Side-chain requirements for a minibinder against a Calditrichota Hpt domain

A helical surface that mixes exposed leucines, charged side chains and shallow glycine-containing stretches poses a compound chemical problem: a binder must cover the nonpolar atoms without stranding the nearby charges away from water or a partner. The site considered here, on an Hpt domain-containing protein from a Calditrichota bacterium, is such a surface, and the binder is an 82-residue miniprotein with three helices. All structures and binding outcomes are computed predictions, not measurements.

Target sequence: MGEVLNREELMARVDNDLELLGELIELYREDAPELLEQVRKAIEEHHGPNLKHYAHTLKGAVGNFCAQRAYELAYKLEKAGAENDFSTAAQDYQALVEELQRVEQALDGLASECAAGSSV

Starting binder sequence: QKSSSKNRLLAFIAQLMYDAILYMKRIEEEEEEEDEEAEYIEEAIESYYDSAAYLIDRLSDRFSESELERLLKMFKEKLAKQ

The predicted pose of the binder on its target:
Amino acid sequence: MGEVLNREELMARVDNDLELLGELIELYREDAPELLEQVRKAIEEHHGPNLKHYAHTLKGAVGNFCAQRAYELAYKLEKAGAENDFSTAAQDYQALVEELQRVEQALDGLASECAAGSSV
Amino acid sequence: QKSSSKNRLLAFIAQLMYDAILYMKRIEEEEEEEDEEAEYIEEAIESYYDSAAYLIDRLSDRFSESELERLLKMFKEKLAKQ
């Protein structure tokens, strides 16, 4: 456990390609706010299919950065949607929000490295 | 510049698809059915598929037919190196 992102695994996945990593970060930042809002809305509406769909998409998005805990929380919400079982969804959503805040901070550090890397 | 970024994304997607297949081959080659190792390999396969599916879905309307054919070519090239 230890890390918000498994940085060693992430850098291996992108073959230390800082340009590719920067592109993935930009794509995630374009998507993440809307995906999280749609998950929240699906939980509020008790809409199982939408919860499953948007949680599944968010799971894939954070999976690209080897963000294991965010991935697990999104997966838990995806299963909740698939099973139409909202008994812990609000709690799981709050935990996901908190973990995504940590992911954003880690991505800020990586984004700075990608920009600085062009000068090094 | 944008075509260079698209090529990098396509190659990354092809690599994710290939990694999932590599893990499937490990299951067959090991022939071990320990629940813990089988579960780990299945989780890795799912993770790689989820990542590739997200990128394909998110970017499908940005790729031309020829760029999608290039993705398939990159994937086939990785398989041929096995």

In the starting model, binder helix 1 sets F12 against target R13, V14, L20 and L24, while binder R8 pairs with target D17 and E19. On helix 2, binder Y54 covers target T57, G60 and A61, binder L55 and L59 meet target L24 and L27, and binder R58 and R62 form salt bridges. Each variant makes several replacements in the parent sequence, meaning the best binder so far, and is compared with it.

Variant 1 carries I13L, Y48A, S51G and K81A, and their predicted effect on binding is neutral. Beforehand, binder Y48 rests on target R13, binder S51 only grazes the surface around target G63 and N64, and the other two positions make no lasting contact. The variant cannot be placed on the target with confidence, so the result has no structural explanation. The parent sequence is retained.

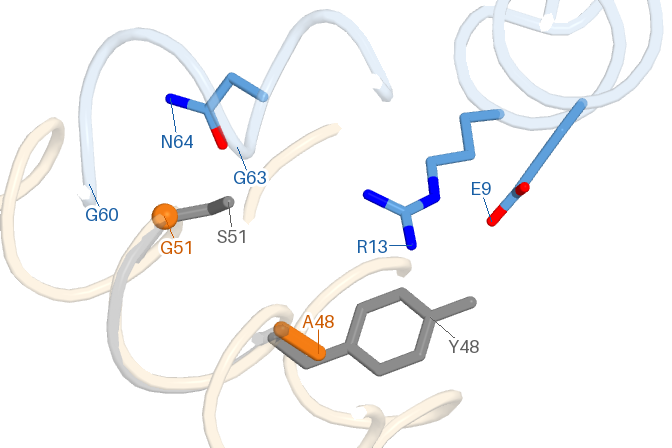
Binder replacements S51G and Y48A near target R13, G60, G63 and N64, with old side chains in gray, new ones in orange and target residues in blue. These views use one predicted model apiece and draw its polar contacts as dashes; the discussion ignores those that don't recur across predictions.

Once R8A, R58M and R62Y are made in variant 2, the modelled interaction is undermined. In the parent sequence, these arginines form salt bridges with target D17, E19, E30 and D31. Removing positive charge opposite these acids is a plausible cause, although the variant has no reliable bound model to confirm it. The replacements are discarded.

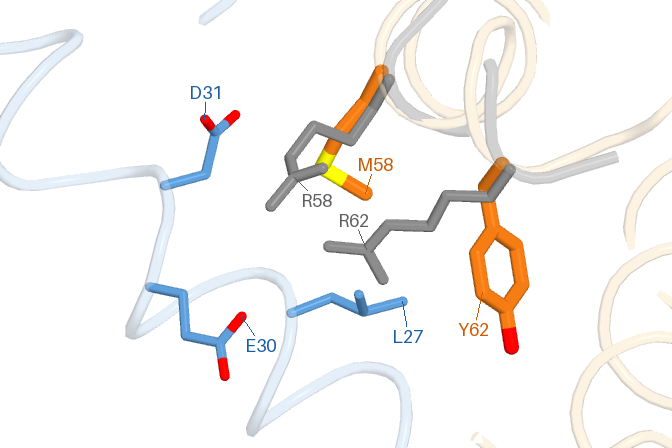
Binder R58M and R62Y with target L27, E30 and D31.

Variant 3, with E46A, Y48H, S51F and L55M, is predicted to leave the binder about equally potent. Binder F51 lies across target G60, G63, N64 and Y71, and binder M55 adds target L27 to its partners. However, binder A46 gives up the salt bridge to target K59, binder H48 scarcely reaches target R13, and binder S5 loses its hydrogen bond to target E23. Gains and losses may cancel, and the parent sequence stands.

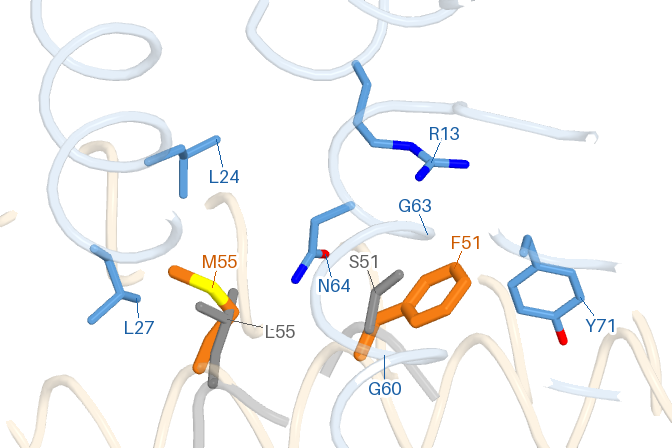
Binder S51F and L55M with target L24, L27, G60, G63, N64 and Y71.

The computed effect of L9M and Y48L in variant 4 is an improvement. Binder L9 only brushes target L20 and L24, whereas the longer methionine packs against both. Binder L48 makes less contact with target R13 than the tyrosine does. Elsewhere, binder S47 settles on target Y71 and binder R62 loses its salt bridge. Better coverage of the target leucines is the likeliest benefit, though neither replacement is tested alone. Both are carried forward.

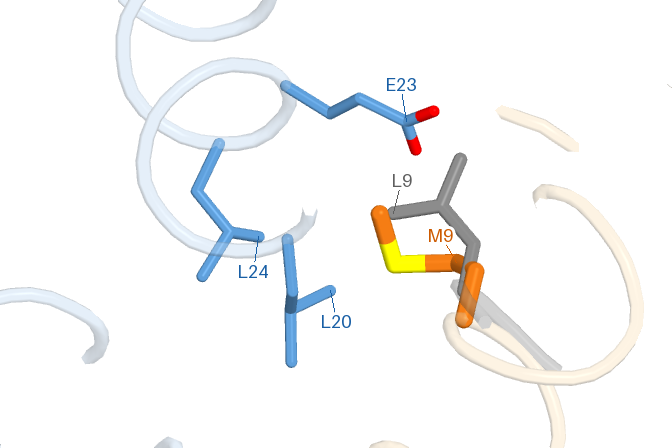
Binder L9M with target L20, E23 and L24.

With R8K, S47M and S51G in variant 5, the predicted interaction is strengthened. Binder K8 keeps the salt bridges to target D17 and E19 and also lies against the aspartate. Binder M47 retains the packing and backbone hydrogen bond with target Y71 while extending to target G63, where the lack of a side chain presumably leaves room. Binder G51 hydrogen-bonds to target N64 through its backbone, although binder positions 51 and 55 cease to pack there. All three replacements enter the parent sequence.

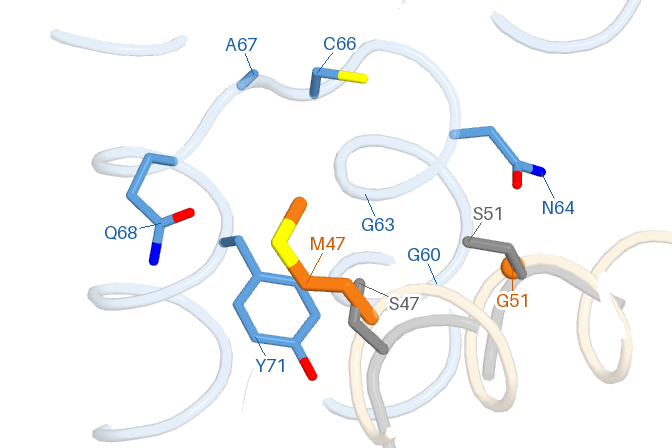
Binder S47M and S51G with target G63, N64, C66 and Y71.

In variant 6, S5M, E31A and R62K are expected to render the binder about as potent as the parent sequence. Binder position 5 exchanges a hydrogen bond to target E23 for packing against target E19, L20 and E23, which may be an even trade. Binder positions 31 and 62 have no persistent contact before or after. The variant is set aside.

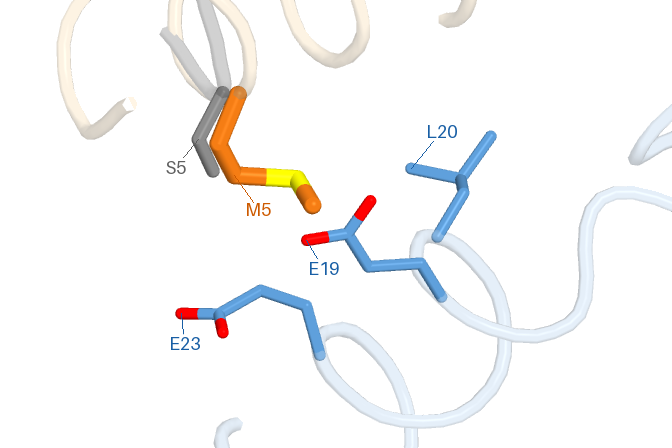
Binder S5M with target E19, L20 and E23.

Variant 7 combines E34N, L48S, L68V and L71I, and the modelled effect is a reduction in binding. Binder L48, which in the current parent sequence lies against target R13, gives way to a serine that hydrogen-bonds to it, and binder L16 gains contact with that arginine. An exposed hydrogen bond may be a poor substitute for nonpolar contact. The other replacements, in a loop and helix 3, could instead act through the binder's fold. None is kept.

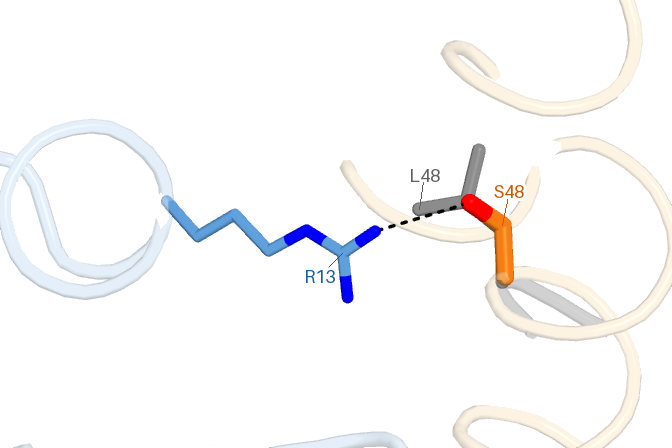
Binder L48S with target R13.

Once S5M, I21V, E46Y and R62K are made in variant 8, the computed interaction is strengthened. Binder M5 again covers target E19, L20 and E23. Binder E46, by now only marginally in contact, becomes a tyrosine with a backbone hydrogen bond to target Y71, while binder V21 and K62 stay off the target. Since S5M and R62K also occur in the neutral variant 6, the difference may lie in E46Y, I21V or the absence of E31A. This variant becomes the parent sequence.

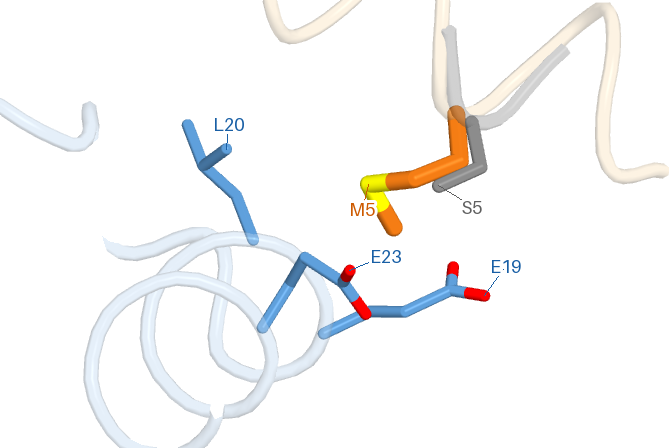
Binder S5M beside target E19, L20 and E23.

I13L and E36A, in variant 9, are predicted to make the binder less potent. Neither position, on helix 1 and helix 2 respectively, holds a contact with the target before or after, so the interface does not explain the loss. Both replacements are dropped.

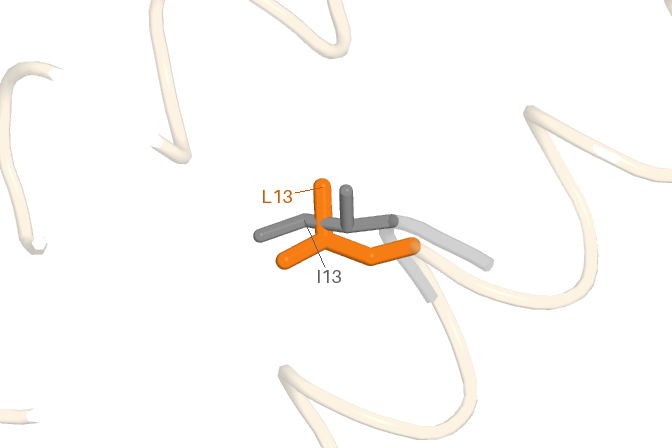
Binder I13L, with no target residue near enough to be drawn.

The predicted effect of F12M, L48K, G51Y and L59V in variant 10 is a large reduction in binding. Binder M12 keeps target R13 and L24 but misses target V14 and L20, and the shorter binder V59 hardly reaches target L27. Binder K48 leaves target R13 for a salt bridge with target E9, and binder Y51 swaps the backbone hydrogen bond for packing on target G63 and N64. Binder K8, M9 and M47 also lose contacts. Thinner hydrophobic coverage is a reasonable explanation, whereas bulk at binder position 51 is less convincing because variant 3 tolerates phenylalanine there. The parent sequence is unchanged.

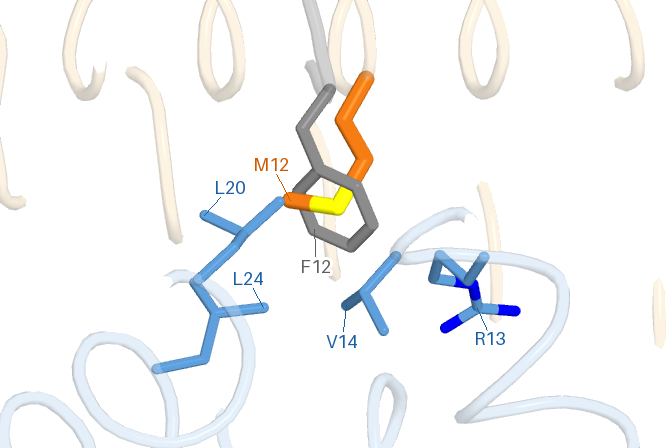
Binder F12M with target R13, V14, L20 and L24.

With S4K, M9V, L10I and E43G in variant 11, the modelled interaction is weakened. Binder V9 merely skims target L20 and E23, probably being too short to cover the leucines as methionine does. Binder G43 loses the glutamate's hydrogen bond to target Q68, though it also removes a like charge near target E72. Binder M47 loses its backbone hydrogen bond, and binder positions 4 and 10 remain without stable contacts. The variant is not adopted.

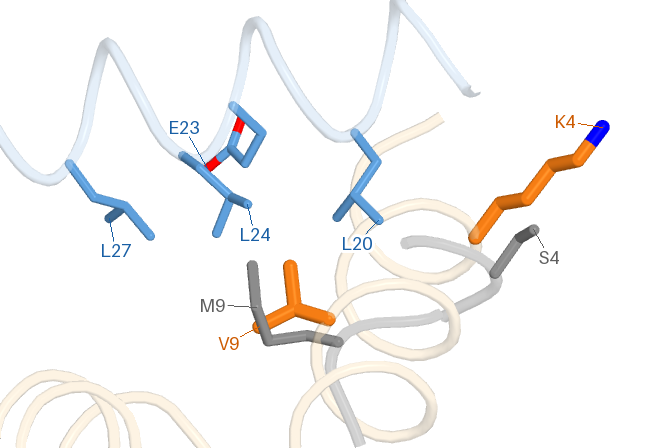
Binder M9V and S4K with target L20, E23, L24 and L27.

Variant 12 introduces M47V and L55Q, which are expected to render the binder far less potent. Binder V47 still meets target G63 and Y71 but loses target C66 and the backbone hydrogen bond. Binder Q55 puts a polar amide where leucine packs against target L24, and makes only glancing contact. Binder E43 also loses its hydrogen bond, while binder F12 gains contact with target N64. Both replacements remove nonpolar contact, so either could be responsible, and neither is kept.

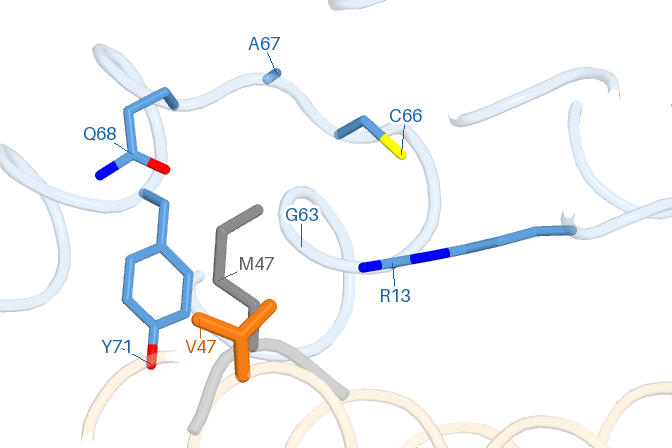
Binder M47V with target G63, C66, Q68 and Y71.

For I13L, E43G and L48F in variant 13, the computed effect is a large reduction in binding. Binder G43 again forfeits the hydrogen bond to target Q68, but binder F48 stays against target R13, joined by binder L16, and binder L13 remains off the target. These modest changes do not account for the size of the loss, although I13L and E43G each appear in an earlier unfavorable variant. The parent sequence is retained.

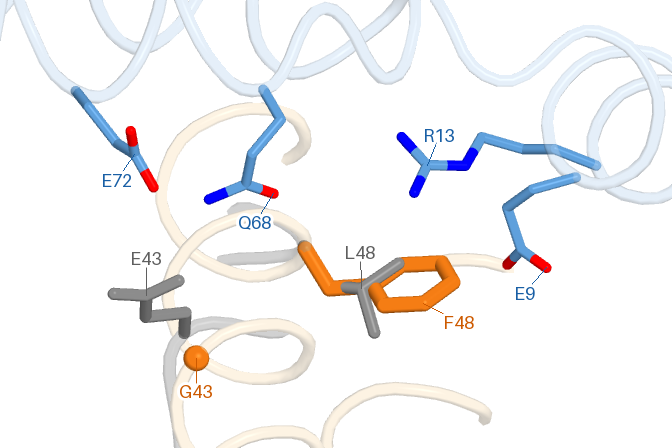
Binder L48F and E43G with target E9, R13, Q68 and E72.

Once M9Q and L55I are made in variant 14, the predicted interaction is severely undermined. Binder Q9 leaves target L20 and L24 and only grazes target E23, binder I55 sits loosely over target L24, and binder E43 loses its hydrogen bond. Glutamine is about as long as methionine, which suggests that binder position 9 needs nonpolar character as well as reach, though the branched isoleucine may share the blame. Both replacements are discarded.

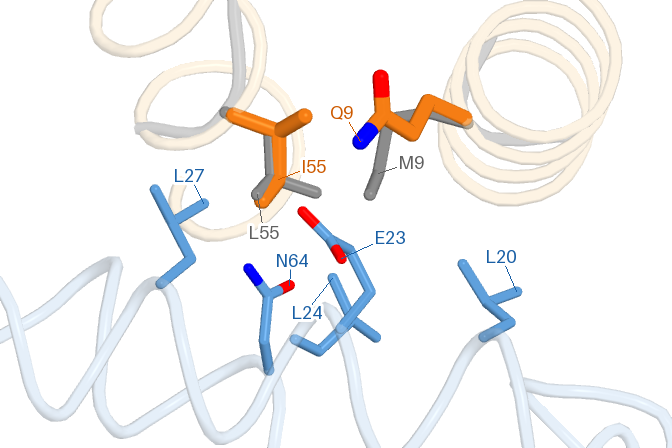
Binder M9Q and L55I with target L20, E23, L24, L27 and N64.

In variant 15, F12Q, Y54F and L55I are predicted to make the binder much less potent. Binder Q12 hydrogen-bonds to the backbone of target R13 and keeps target L20, but no longer covers target V14 and L24. Binder F54 adds contact with target L27 and Y28, yet lacks the hydroxyl that bonds to target D31. Binder I55 does pack here, against target L24 and N64, while binder M5 slips off target L20. The missing ring and hydroxyl are plausible causes that cannot be separated. Nothing is carried forward.

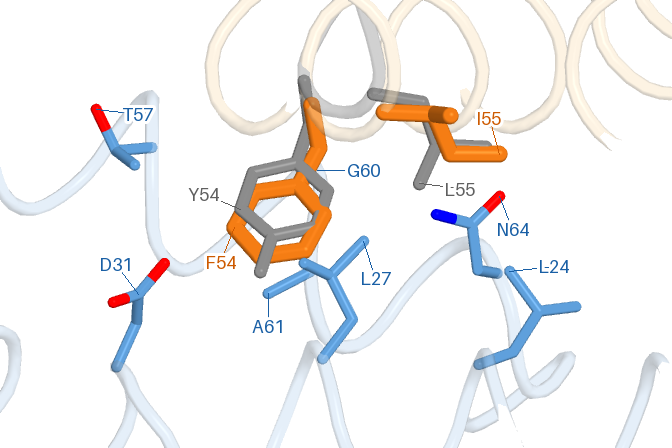
Binder Y54F and L55I with target L24, L27, D31, T57, G60, A61 and N64.

The modelled effect of S4R and E67D in variant 16 is an improvement. Binder S4 has no regular partner, whereas arginine there forms a salt bridge with target E19, which binder K8 already engages. Binder position 67, on helix 3, stays away from the target. The added charge pair is the more evident explanation, and both replacements join the parent sequence.

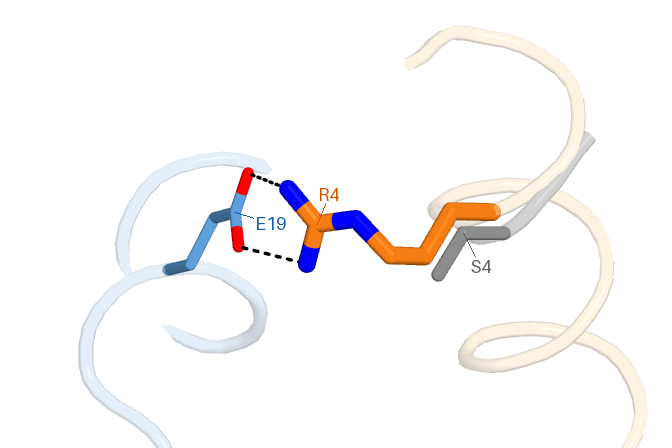
Binder S4R with target E19.

With K8R, F12A and Y54T in variant 17, the computed interaction is greatly weakened. No dependable bound structure emerges, so the new contacts are unknown. K8R restores the starting residue and conserves the charge. Suspicion therefore falls on the loss of the aromatic rings, which in the parent sequence cover the patch around target L20 and L24 and the shallow surface at target G60 and A61. The variant is dropped.

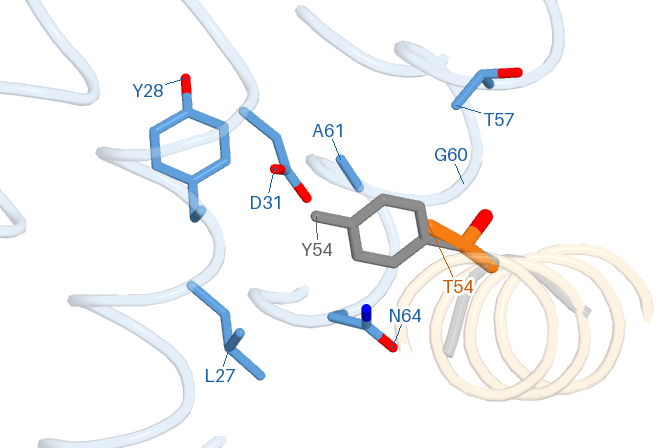
Binder Y54T with target L27, Y28, D31, T57, G60 and A61.

R4K, D35G and L48S, in variant 18, are expected to render the binder less potent. Binder K4 fails to hold the salt bridge to target E19, and lysine is similarly unengaged in variant 11, suggesting that arginine's reach or geometry matters. Binder S48 again trades packing for a hydrogen bond to target R13, and binder M47 loses target C66. Binder G35 makes no contact but could destabilize helix 2. The parent sequence stands.

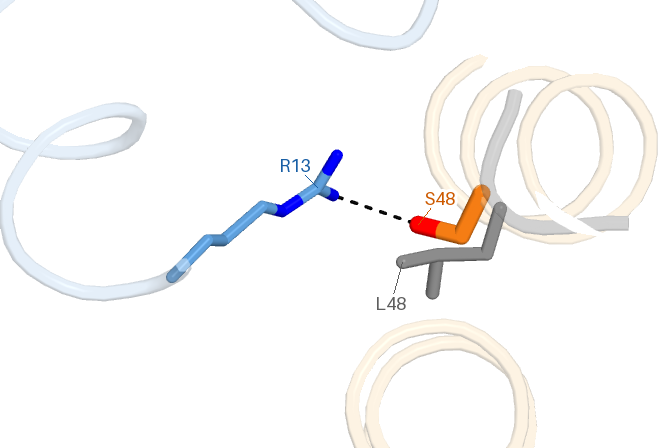
Binder L48S beside target R13.

Variant 19 carries Q1M, Y49K and L72M, and the predicted effect on binding is an improvement. Binder M1 makes a new but faint contact with target E23, while binder positions 49 and 72 have no stable contact in either form. The contacts offer little explanation for the gain. All three replacements are kept.

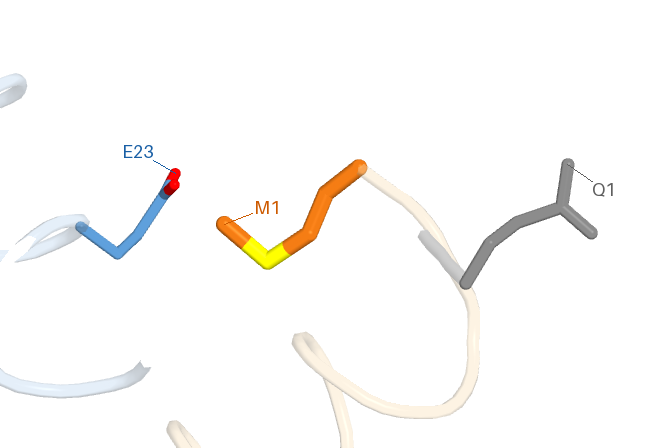
Binder Q1M with target E23, the previous binder superimposed on the new pose.

Variant 19 is the best design overall, with a confidently modelled interface and far better predicted binding than the starting binder. It accumulates Q1M, S4R, S5M, R8K, L9M, I21V, E46Y, S47M, Y48L, Y49K, S51G, R62K, E67D and L72M.

Final binder sequence: MKSRMKNKMLAFIAQLMYDAVLYMKRIEEEEEEEDEEAEYIEEAIYMLKDGAAYLIDRLSDKFSESDLERLMKMFKEKLAKQ

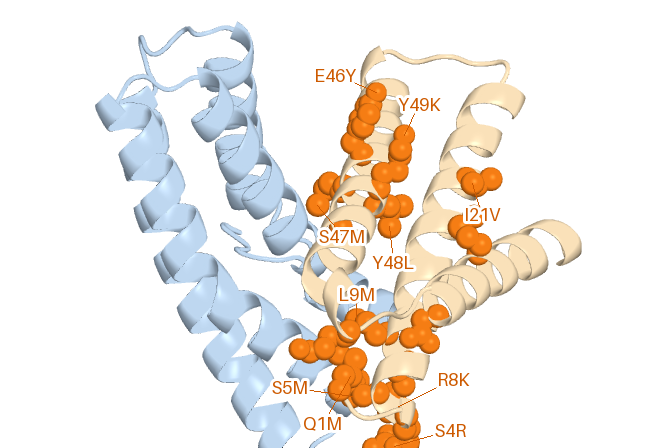
The whole final complex, with the target in pale blue, the binder in pale orange and side chains that differ from the start as orange spheres.

Against this target, the predictions favor a well-filled hydrophobic center, although every preference is inferred from grouped replacements. On helix 1, binder F12 supplies a broad ring and binder M9 a long nonpolar chain over target L20 and L24, with binder M5 alongside. On helix 2, binder L55 and L59 cover target L24 and L27, binder M47 reaches across target G63, C66 and Y71, and binder Y54 lies on target T57, G60 and A61 while hydrogen-bonding to target D31. Glycine at binder position 51 suits a backbone hydrogen bond to target N64, and leucine is the retained choice at binder position 48.

Around this center, the predictions favor complementary polar groups: binder R4 opposite target E19, binder K8 opposite target D17 and E19, binder R58 opposite target E30 and D31, binder D50 opposite target K59, and binder E43 bonded to target Q68. They disfavor stripping the positive charges that face the target's acids, removing the rings at binder positions 12 and 54, and placing shorter or polar side chains at binder positions 9, 47, 55 and 59.